The surface covered in this run lies on a GIY-YIG nuclease family protein from Vibrio. It is built around a short, charged loop that leads into a strand, with a helix on one side and a loop near the C-terminus on the other. The target's N-terminus sits at its edge. The binder is a nanobody of 113 residues.

Target sequence: MRFSDILDIFEREFKPLLGKFCHYNLSVQEAIDTQDDYIWHPGVYVWFHPKDGVLRVGRSLSNSRKRSLEHVGHNTGGLIKEYAQDSETRIFLFNVKDISDYHWVASLEIYFENELNPVLKAGRQG

Starting nanobody: DVQLVESGGGLVQPGGSLRLSCAASESDFSSYGQAWYRQGPGEQRELVAVILRKGKINYADSVKGRFTISRDNAKNMVYLLMSNLRPEDTAVYYCNRASYGPWGQGTQVTVSS

In silico complex, binder last:
Amino acid sequence: MRFSDILDIFEREFKPLLGKFCHYNLSVQEAIDTQDDYIWHPGVYVWFHPKDGVLRVGRSLSNSRKRSLEHVGHNTGGLIKEYAQDSETRIFLFNVKDISDYHWVASLEIYFENELNPVLKAGRQG
Amino acid sequence: DVQLVESGGGLVQPGGSLRLSCAASESDFSSYGQAWYRQGPGEQRELVAVILRKGKINYADSVKGRFTISRDNAKNMVYLLMSNLRPEDTAVYYCNRASYGPWGQGTQVTVSS
């Protein structure tokens, strides 16, 4: 599985909404450092490793990049902290361009949780 | 080309047990996370259990406490020990990399009285 496969899954159900989203494919360091107009927006984040697959799917209704990186700084995550030190680890962000579109973020997170089969399942979210 | 051969499926009564096996042909098997998936009639394929390359294990909530995943890197094998089987466990079971590679044919598990 690659980022392009996740884009295909996104477009399969979210095709009418493509213009409302932007997406990022970042190393952990790029997630820390990237400056862009939409990087601070509500969105869905995906932690990914090319050899272990989708590790975690989550969302923030305010700032997806910040929320994704909080898992590195907390001892409660364990697995994400370990993968944050791996140079092959990727963080994908799917952010809304207009912050008022945050309701689509919630829908996308549920869809991705079901389609991507993350290693850390969202039993916490239910 | 990566080949995955699932085996060990069959017909079993509720409460029964089965052990599924997955033989992988790839020389770098130990460098990848491995997982079991299942697809029931009319359903999407879902993750059942995963064992990452560093040994971390996770299960779908529906199978926790009943199923056990393991791997033997020397033999390029992944196993799924299924206990206390229920009718809702009826599915075709597939093994694959947790990062996905080509799919095998799967092995049918049918839990029926």

Every structure, and the effect of every swap, is inferred by computation rather than measured. Residues are numbered sequentially along each chain, not by an antibody scheme.

In the starting model, Y32 and G33 of the nanobody's CDR1 meet the target's charged loop at K51 and D52. CDR2 spreads from that loop to the target's helix (L79, E82, Y83) and to V119 near its C-terminus, while CDR3 reaches the target's M1 and N117. Each mutant is made from, and compared with, the best design so far, called the template.

## Mutant 1: Y32K

The swap of Y to K at position 32, in CDR1, is expected to hurt binding badly. In the template the tyrosine packs against the target's K51, whereas the mutant cannot be placed on the target with confidence. An aromatic ring is a good partner for the long aliphatic stem of a lysine. Replacing it probably removes that support and brings like charges together. The tyrosine stays.

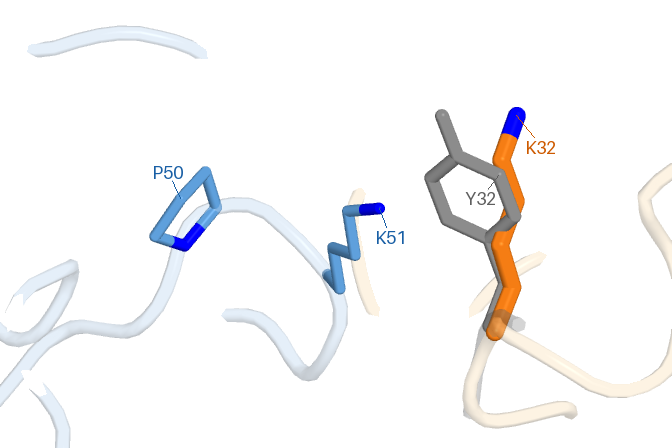
Y32K laid onto the template's pose, with the old side chain in gray, the new one in orange and the target's P50 and K51 in blue. Throughout, dashed lines are the polar contacts of just the one model drawn; the text follows the consensus of the predictions, so the two can differ.

## Mutant 2: G33A

Next door, G to A at position 33 is also expected to hurt a great deal. The glycine works through its main chain, hydrogen bonding to the backbone of the target's K51 and to D52. With alanine, the prediction settles on no reliable arrangement. The likely reason is that such a close approach leaves little room even for a methyl group, or needs a backbone shape that suits glycine. The swap is dropped.

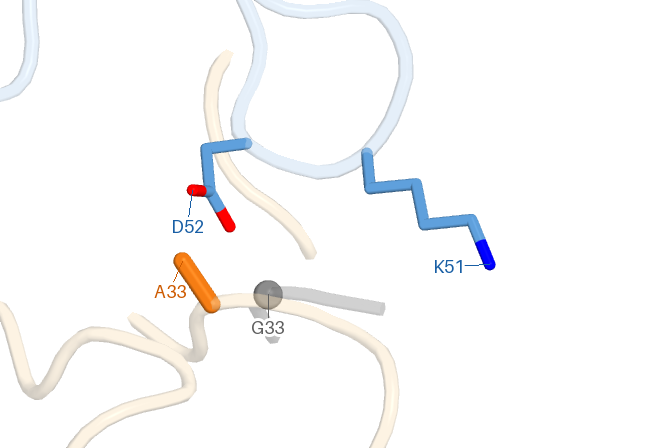
G33A beside the target's K51 and D52.

## Mutant 3: G33H

With G to H at position 33, a large loss is again expected. The binding mode becomes uncertain, so nothing can be said about where the histidine would sit. Although its ring can form hydrogen bonds, it presumably cannot make up for disturbing the glycine's main-chain pairing with the target's loop. The template is unchanged.

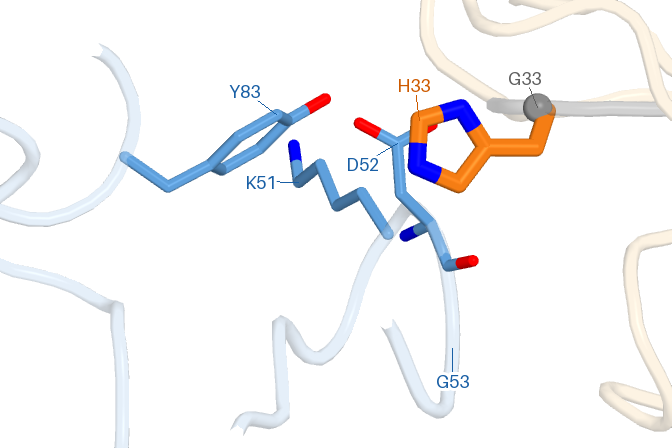
G33H laid onto the template's pose, with the target's K51, D52, G53 and Y83.

## Mutant 4: K56H

In CDR2, K to H at position 56 is expected to help. The lysine only grazes L79 on the target's helix, but the histidine packs against it. A compact, flat ring plausibly covers a leucine better than a flexible chain with a charged tip. The gain comes even though the nanobody's Y100 loses its backbone hydrogen bond to the target's M1. This mutant becomes the template.

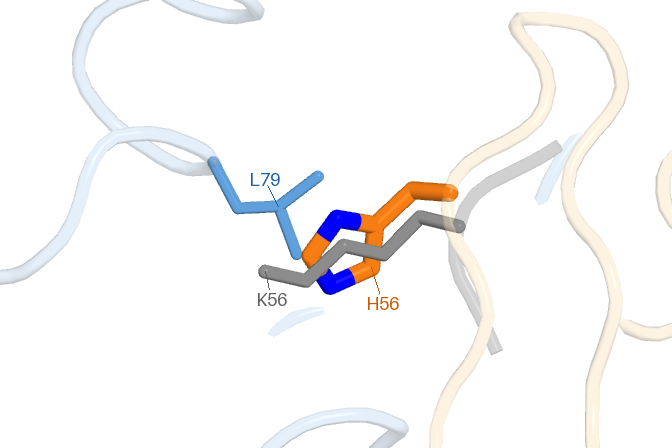
K56H next to the target's L79.

## Mutant 5: N58E

Changing N to E at position 58, also in CDR2, is expected to help as well. The asparagine hydrogen bonds to the backbone of the target's V119. Glutamate gives up that bond and lies against both V119 and L120. No salt bridge appears, so the benefit may come from the longer side chain reaching across these hydrophobic residues. E58 is carried forward with H56.

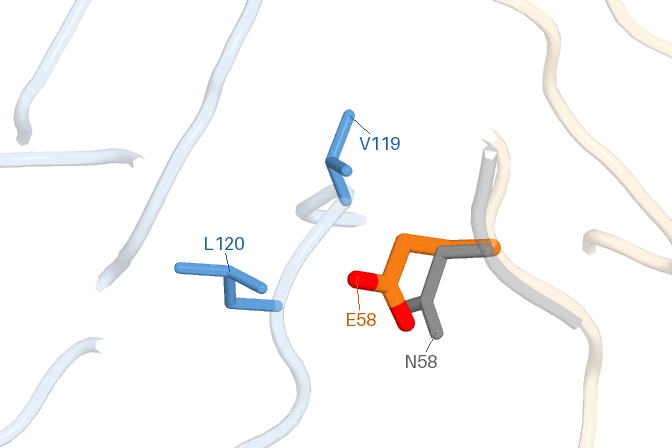
N58E with the target's V119 and L120.

## Mutant 6: S31T, L52F, R53Y, E58S

This mutant combines S to T at position 31, L to F at 52, R to Y at 53 and E to S at 58. Together they are expected to make little difference.

Residue 31 skims the target's K51 either way. F52 keeps the leucine's contacts with the target's D52, L79, Y83 and V119 and adds L120, while S58 withdraws from the interface. Y53 packs along the target's loop but lacks the arginine's salt bridges to D52 and D86. Elsewhere, the nanobody's Y37 gains a hydrogen bond to the backbone of the target's N117, and G33 loses its bond to D52. Gains and losses may be cancelling, and none of the swaps is kept.

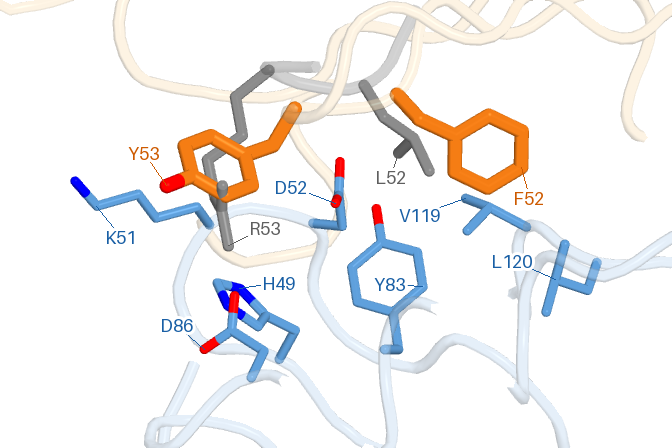
R53Y and L52F among the target's H49, K51, D52, Y83, D86, V119 and L120.

## Mutant 7: R53S, A98R, S99D, Y100G

Here R to S at position 53 joins three swaps in CDR3: A to R at 98, S to D at 99 and Y to G at 100. The set is expected to help.

Where alanine simply rested on the target's D52, R98 also hydrogen bonds to the backbone of D52, V54 and N117. Arginine suits this job, since its broad guanidinium group can donate to several carbonyls and so link the target's two loops. S53 gives up the old salt bridges but hydrogen bonds to D52, and the neighboring K54 now packs on the target's Y83 and D86. D99 keeps the backbone pairing with the target's M1 but loses the serine's contacts with P50 and K51. G100 gives up the tyrosine's bond to N117 and hardly meets M1.

R98 is a tempting explanation, but the swaps arrive together and none can take the credit alone. All four enter the template.

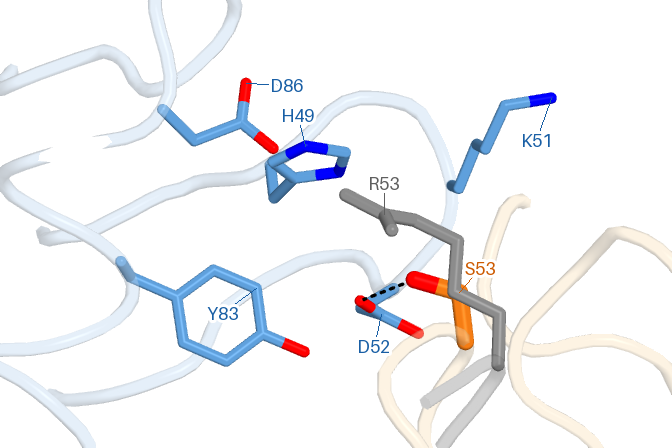
R53S with the target's H49, K51, D52, Y83 and D86.

## Mutant 8: I57L

The conservative swap of I to L at position 57 is expected to be neutral. Neither side chain makes lasting contact with the target, although the flanking CDR2 residues do. The framework's Y37 picks up some packing on the target's N117, to no apparent benefit. Isoleucine is retained.

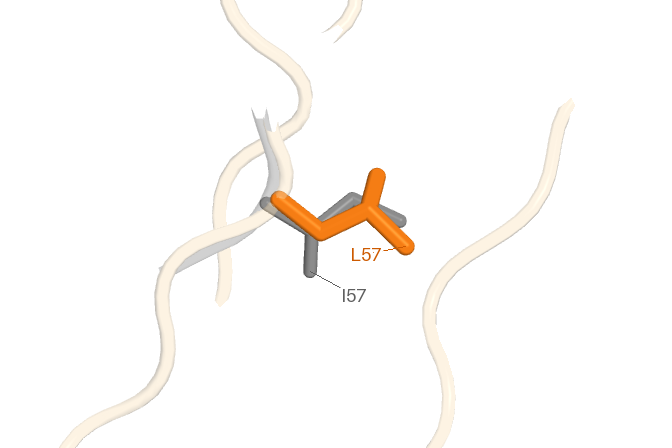
I57L, with no target residue close enough to be drawn.

## Mutant 9: L52F

On its own, L to F at position 52 is expected to hurt severely. The phenylalanine touches the same target residues as the leucine (D52, L79, Y83 and V119) and reaches L55 too. Around it, however, the nanobody's S53 comes off the target's K51, and R98 loses its hydrogen bond to the D52 backbone while gaining contact with V119.

The larger ring may be displacing its neighbors. The same swap was part of a neutral combination in mutant 6, where residues 53, 58 and 98 were among those that differed, so its cost seems to depend on its surroundings. The template keeps leucine.

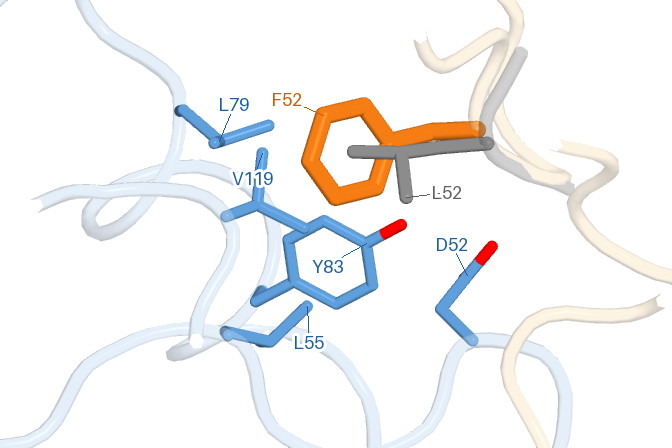
L52F among the target's D52, L55, L79, Y83 and V119.

## Mutant 10: S31E, Y32E, H56D, G100M

The swaps are S to E at position 31, Y to E at 32, H to D at 56 and G to M at 100, and they are expected to hurt heavily. One might hope for the glutamates to pair with the target's K51, but both merely brush it, and the tyrosine's packing is gone.

In this template H56 packs on the target's L79 and E82 and hydrogen bonds to E82. Aspartate keeps the L79 contact but puts a negative charge beside that glutamate. M100 gains packing on the target's M1 and I9, which does not rescue the mutant. The lost ring and the charge repulsion are both plausible causes, and the set is discarded.

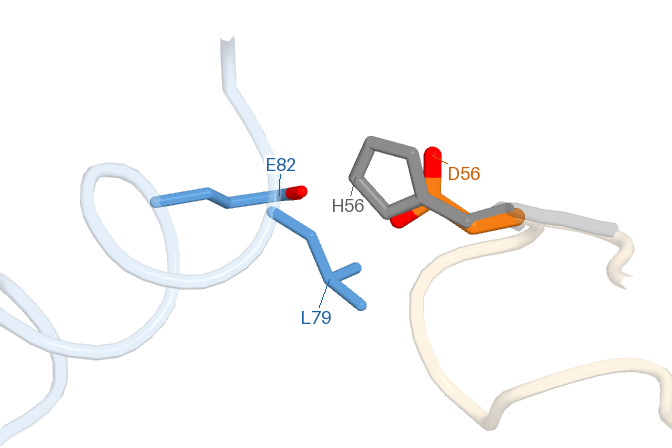
H56D beside the target's L79 and E82.

## Mutant 11: Y32T, V50L, L52T, R98I

Combining Y to T at position 32, V to L at 50, L to T at 52 and R to I at 98 is expected to hurt. T32 makes only glancing contact with the target's loop, while L50 sits on V119 much as valine did. T52 hydrogen bonds to the target's Y83 but no longer packs on it, or on L79 and V119. I98 reaches V119, yet its hydrocarbon side chain cannot replace the arginine's bonds to the target backbone. The mutant thus sheds both hydrophobic and polar contacts, and their shares of the loss cannot be separated. The template stands.

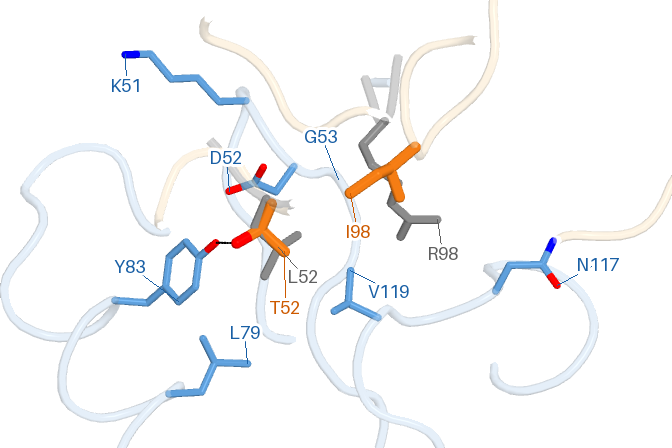
R98I and L52T with the target's K51, D52, G53, L79, Y83, N117 and V119.

## Mutant 12: Y32W, G33L, L52N, K54R

This set makes Y to W at position 32, G to L at 33, L to N at 52 and K to R at 54. It is expected to hurt greatly, and no trustworthy model of the complex emerges. Given the earlier swaps at position 33, losing the glycine could be enough by itself. Asparagine also puts a polar group on a largely hydrophobic patch. Little can be concluded about the tryptophan, or about arginine in place of K54, which in the template forms a salt bridge with the target's D86. Nothing is carried forward.

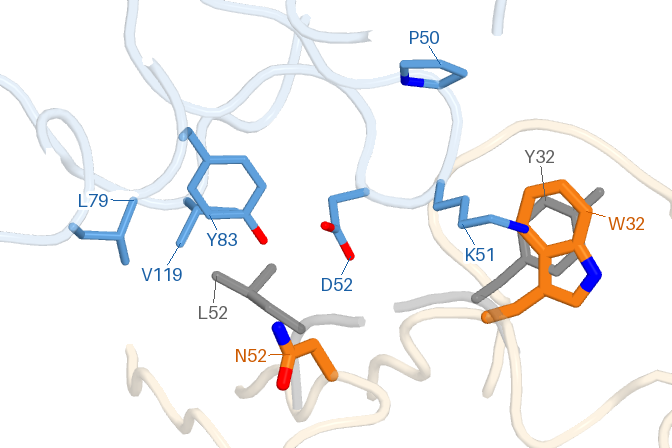
Y32W and L52N laid onto the template's pose, with the target's P50, K51, D52, L79, Y83 and V119.

## Mutant 13: G33E

From G to E at position 33, a steep loss is expected. The backbone pairing with the target's K51 survives, but the hydrogen bond to D52 is replaced by packing, which brings two acidic residues together. The nanobody's V50, S53 and R98 lose their packing on the target's V119, K51 and D52 respectively, despite some new CDR3 contacts with V119 and M1. Since small, large and charged replacements all fare poorly, lack of room is a likelier common cause than charge. Glycine remains.

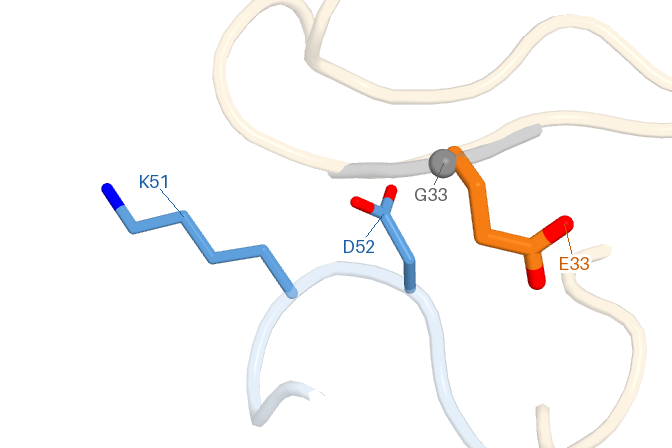
G33E against the target's K51 and D52.

## Mutant 14: D99S

Reverting D to S at position 99 is expected to change little. Both residues pair with the target's M1 backbone to backbone, which needs no particular side chain. The nanobody's S53 slips off the target's K51 without evident cost. The aspartate therefore seems unlikely to explain the gain in mutant 7, though it stays in the template.

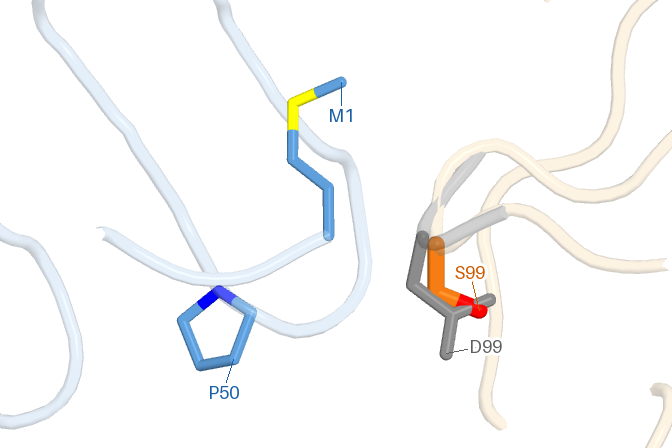
D99S near the target's M1 and P50.

## Mutant 15: D99G

Swapping D to G at position 99 is likewise expected to leave binding about where it is. Even without a side chain, the residue keeps its backbone bond to the target's M1, and S53 again loses its packing on K51. This supports the idea that the main chain does the work here. The template is kept.

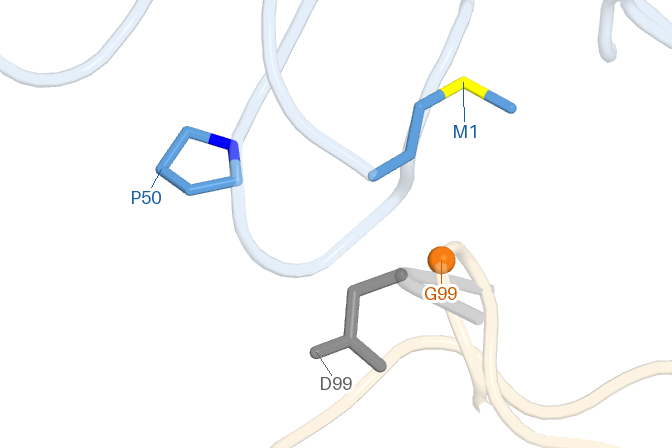
D99G near the target's M1 and P50.

## Mutant 16: S53Y, H56K, R98A, D99S

Pairing S to Y at position 53 with three reversions, H to K at 56, R to A at 98 and D to S at 99, is expected to hurt. Y53 makes broader contact than serine, packing on the target's loop and Y83 and hydrogen bonding to H49 and D86. K56 keeps L79 and bonds to the backbone of the target's G77, but loses E82. A98 rests on the target's D52 without any of the arginine's hydrogen bonds, and S99 still pairs with M1.

The swap at 99 was neutral alone, so suspicion falls on the others. Losing H56 and R98 is a reasonable explanation, although a cost from the tyrosine cannot be excluded. The mutant is set aside.

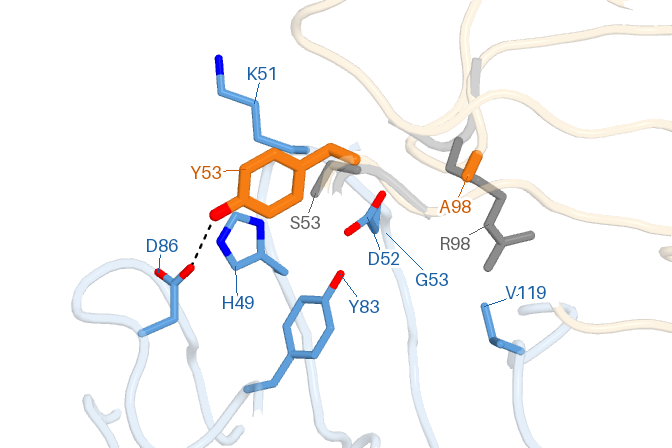
S53Y and R98A with the target's H49, K51, D52, G53, Y83, D86 and V119.

## The resulting design

The best design is mutant 7, which differs from the start by R53S, K56H, N58E, A98R, S99D and Y100G. It is expected to bind far better than the starting nanobody, and its interface is predicted with confidence. The framework contributes too, with Q44 hydrogen bonding to the target's E115 and L47 contacting N117.

Final nanobody: DVQLVESGGGLVQPGGSLRLSCAASESDFSSYGQAWYRQGPGEQRELVAVILSKGHIEYADSVKGRFTISRDNAKNMVYLLMSNLRPEDTAVYYCNRRDGGPWGQGTQVTVSS

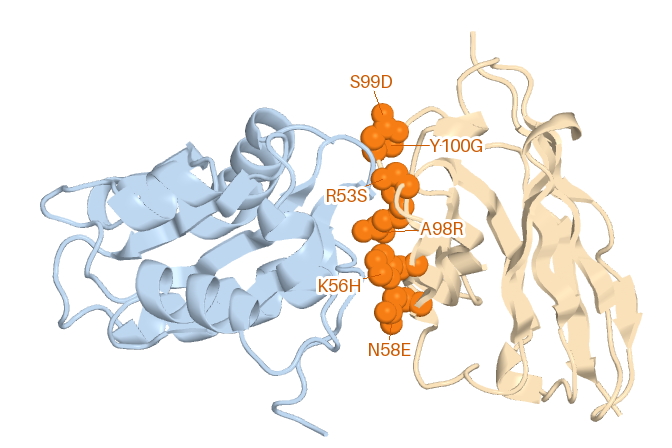
The whole final complex, with the target in pale blue, the binder in pale orange and the side chains that differ from the start as orange spheres.

## What this target wants

The predictions favor a close main-chain fit against the target's K51 and D52, with glycine at binder position 33 and tyrosine at 32 to pack on the lysine. Over the target's L79, Y83 and V119 they favor a medium-sized hydrophobic residue, leucine, at position 52. Histidine at 56 and glutamate at 58 extend that packing, and each is expected to help as a single swap.

Arginine at 98, bonding to the target backbone at D52, V54 and N117, and serine at 53 belong to the favored combination, though neither was tested alone. Lysine at 54 complements the acidic residues on the target's helix side. Position 99 accepts aspartate, serine or glycine, and 57 takes isoleucine or leucine.

The predictions argue most clearly against a side chain at 33, lysine at 32 and, in this template, phenylalanine at 52. On weaker evidence from combined swaps, they also discourage an acid at 56 facing the target's E82, polar residues at 52 and removing the hydrogen bond donors at 98.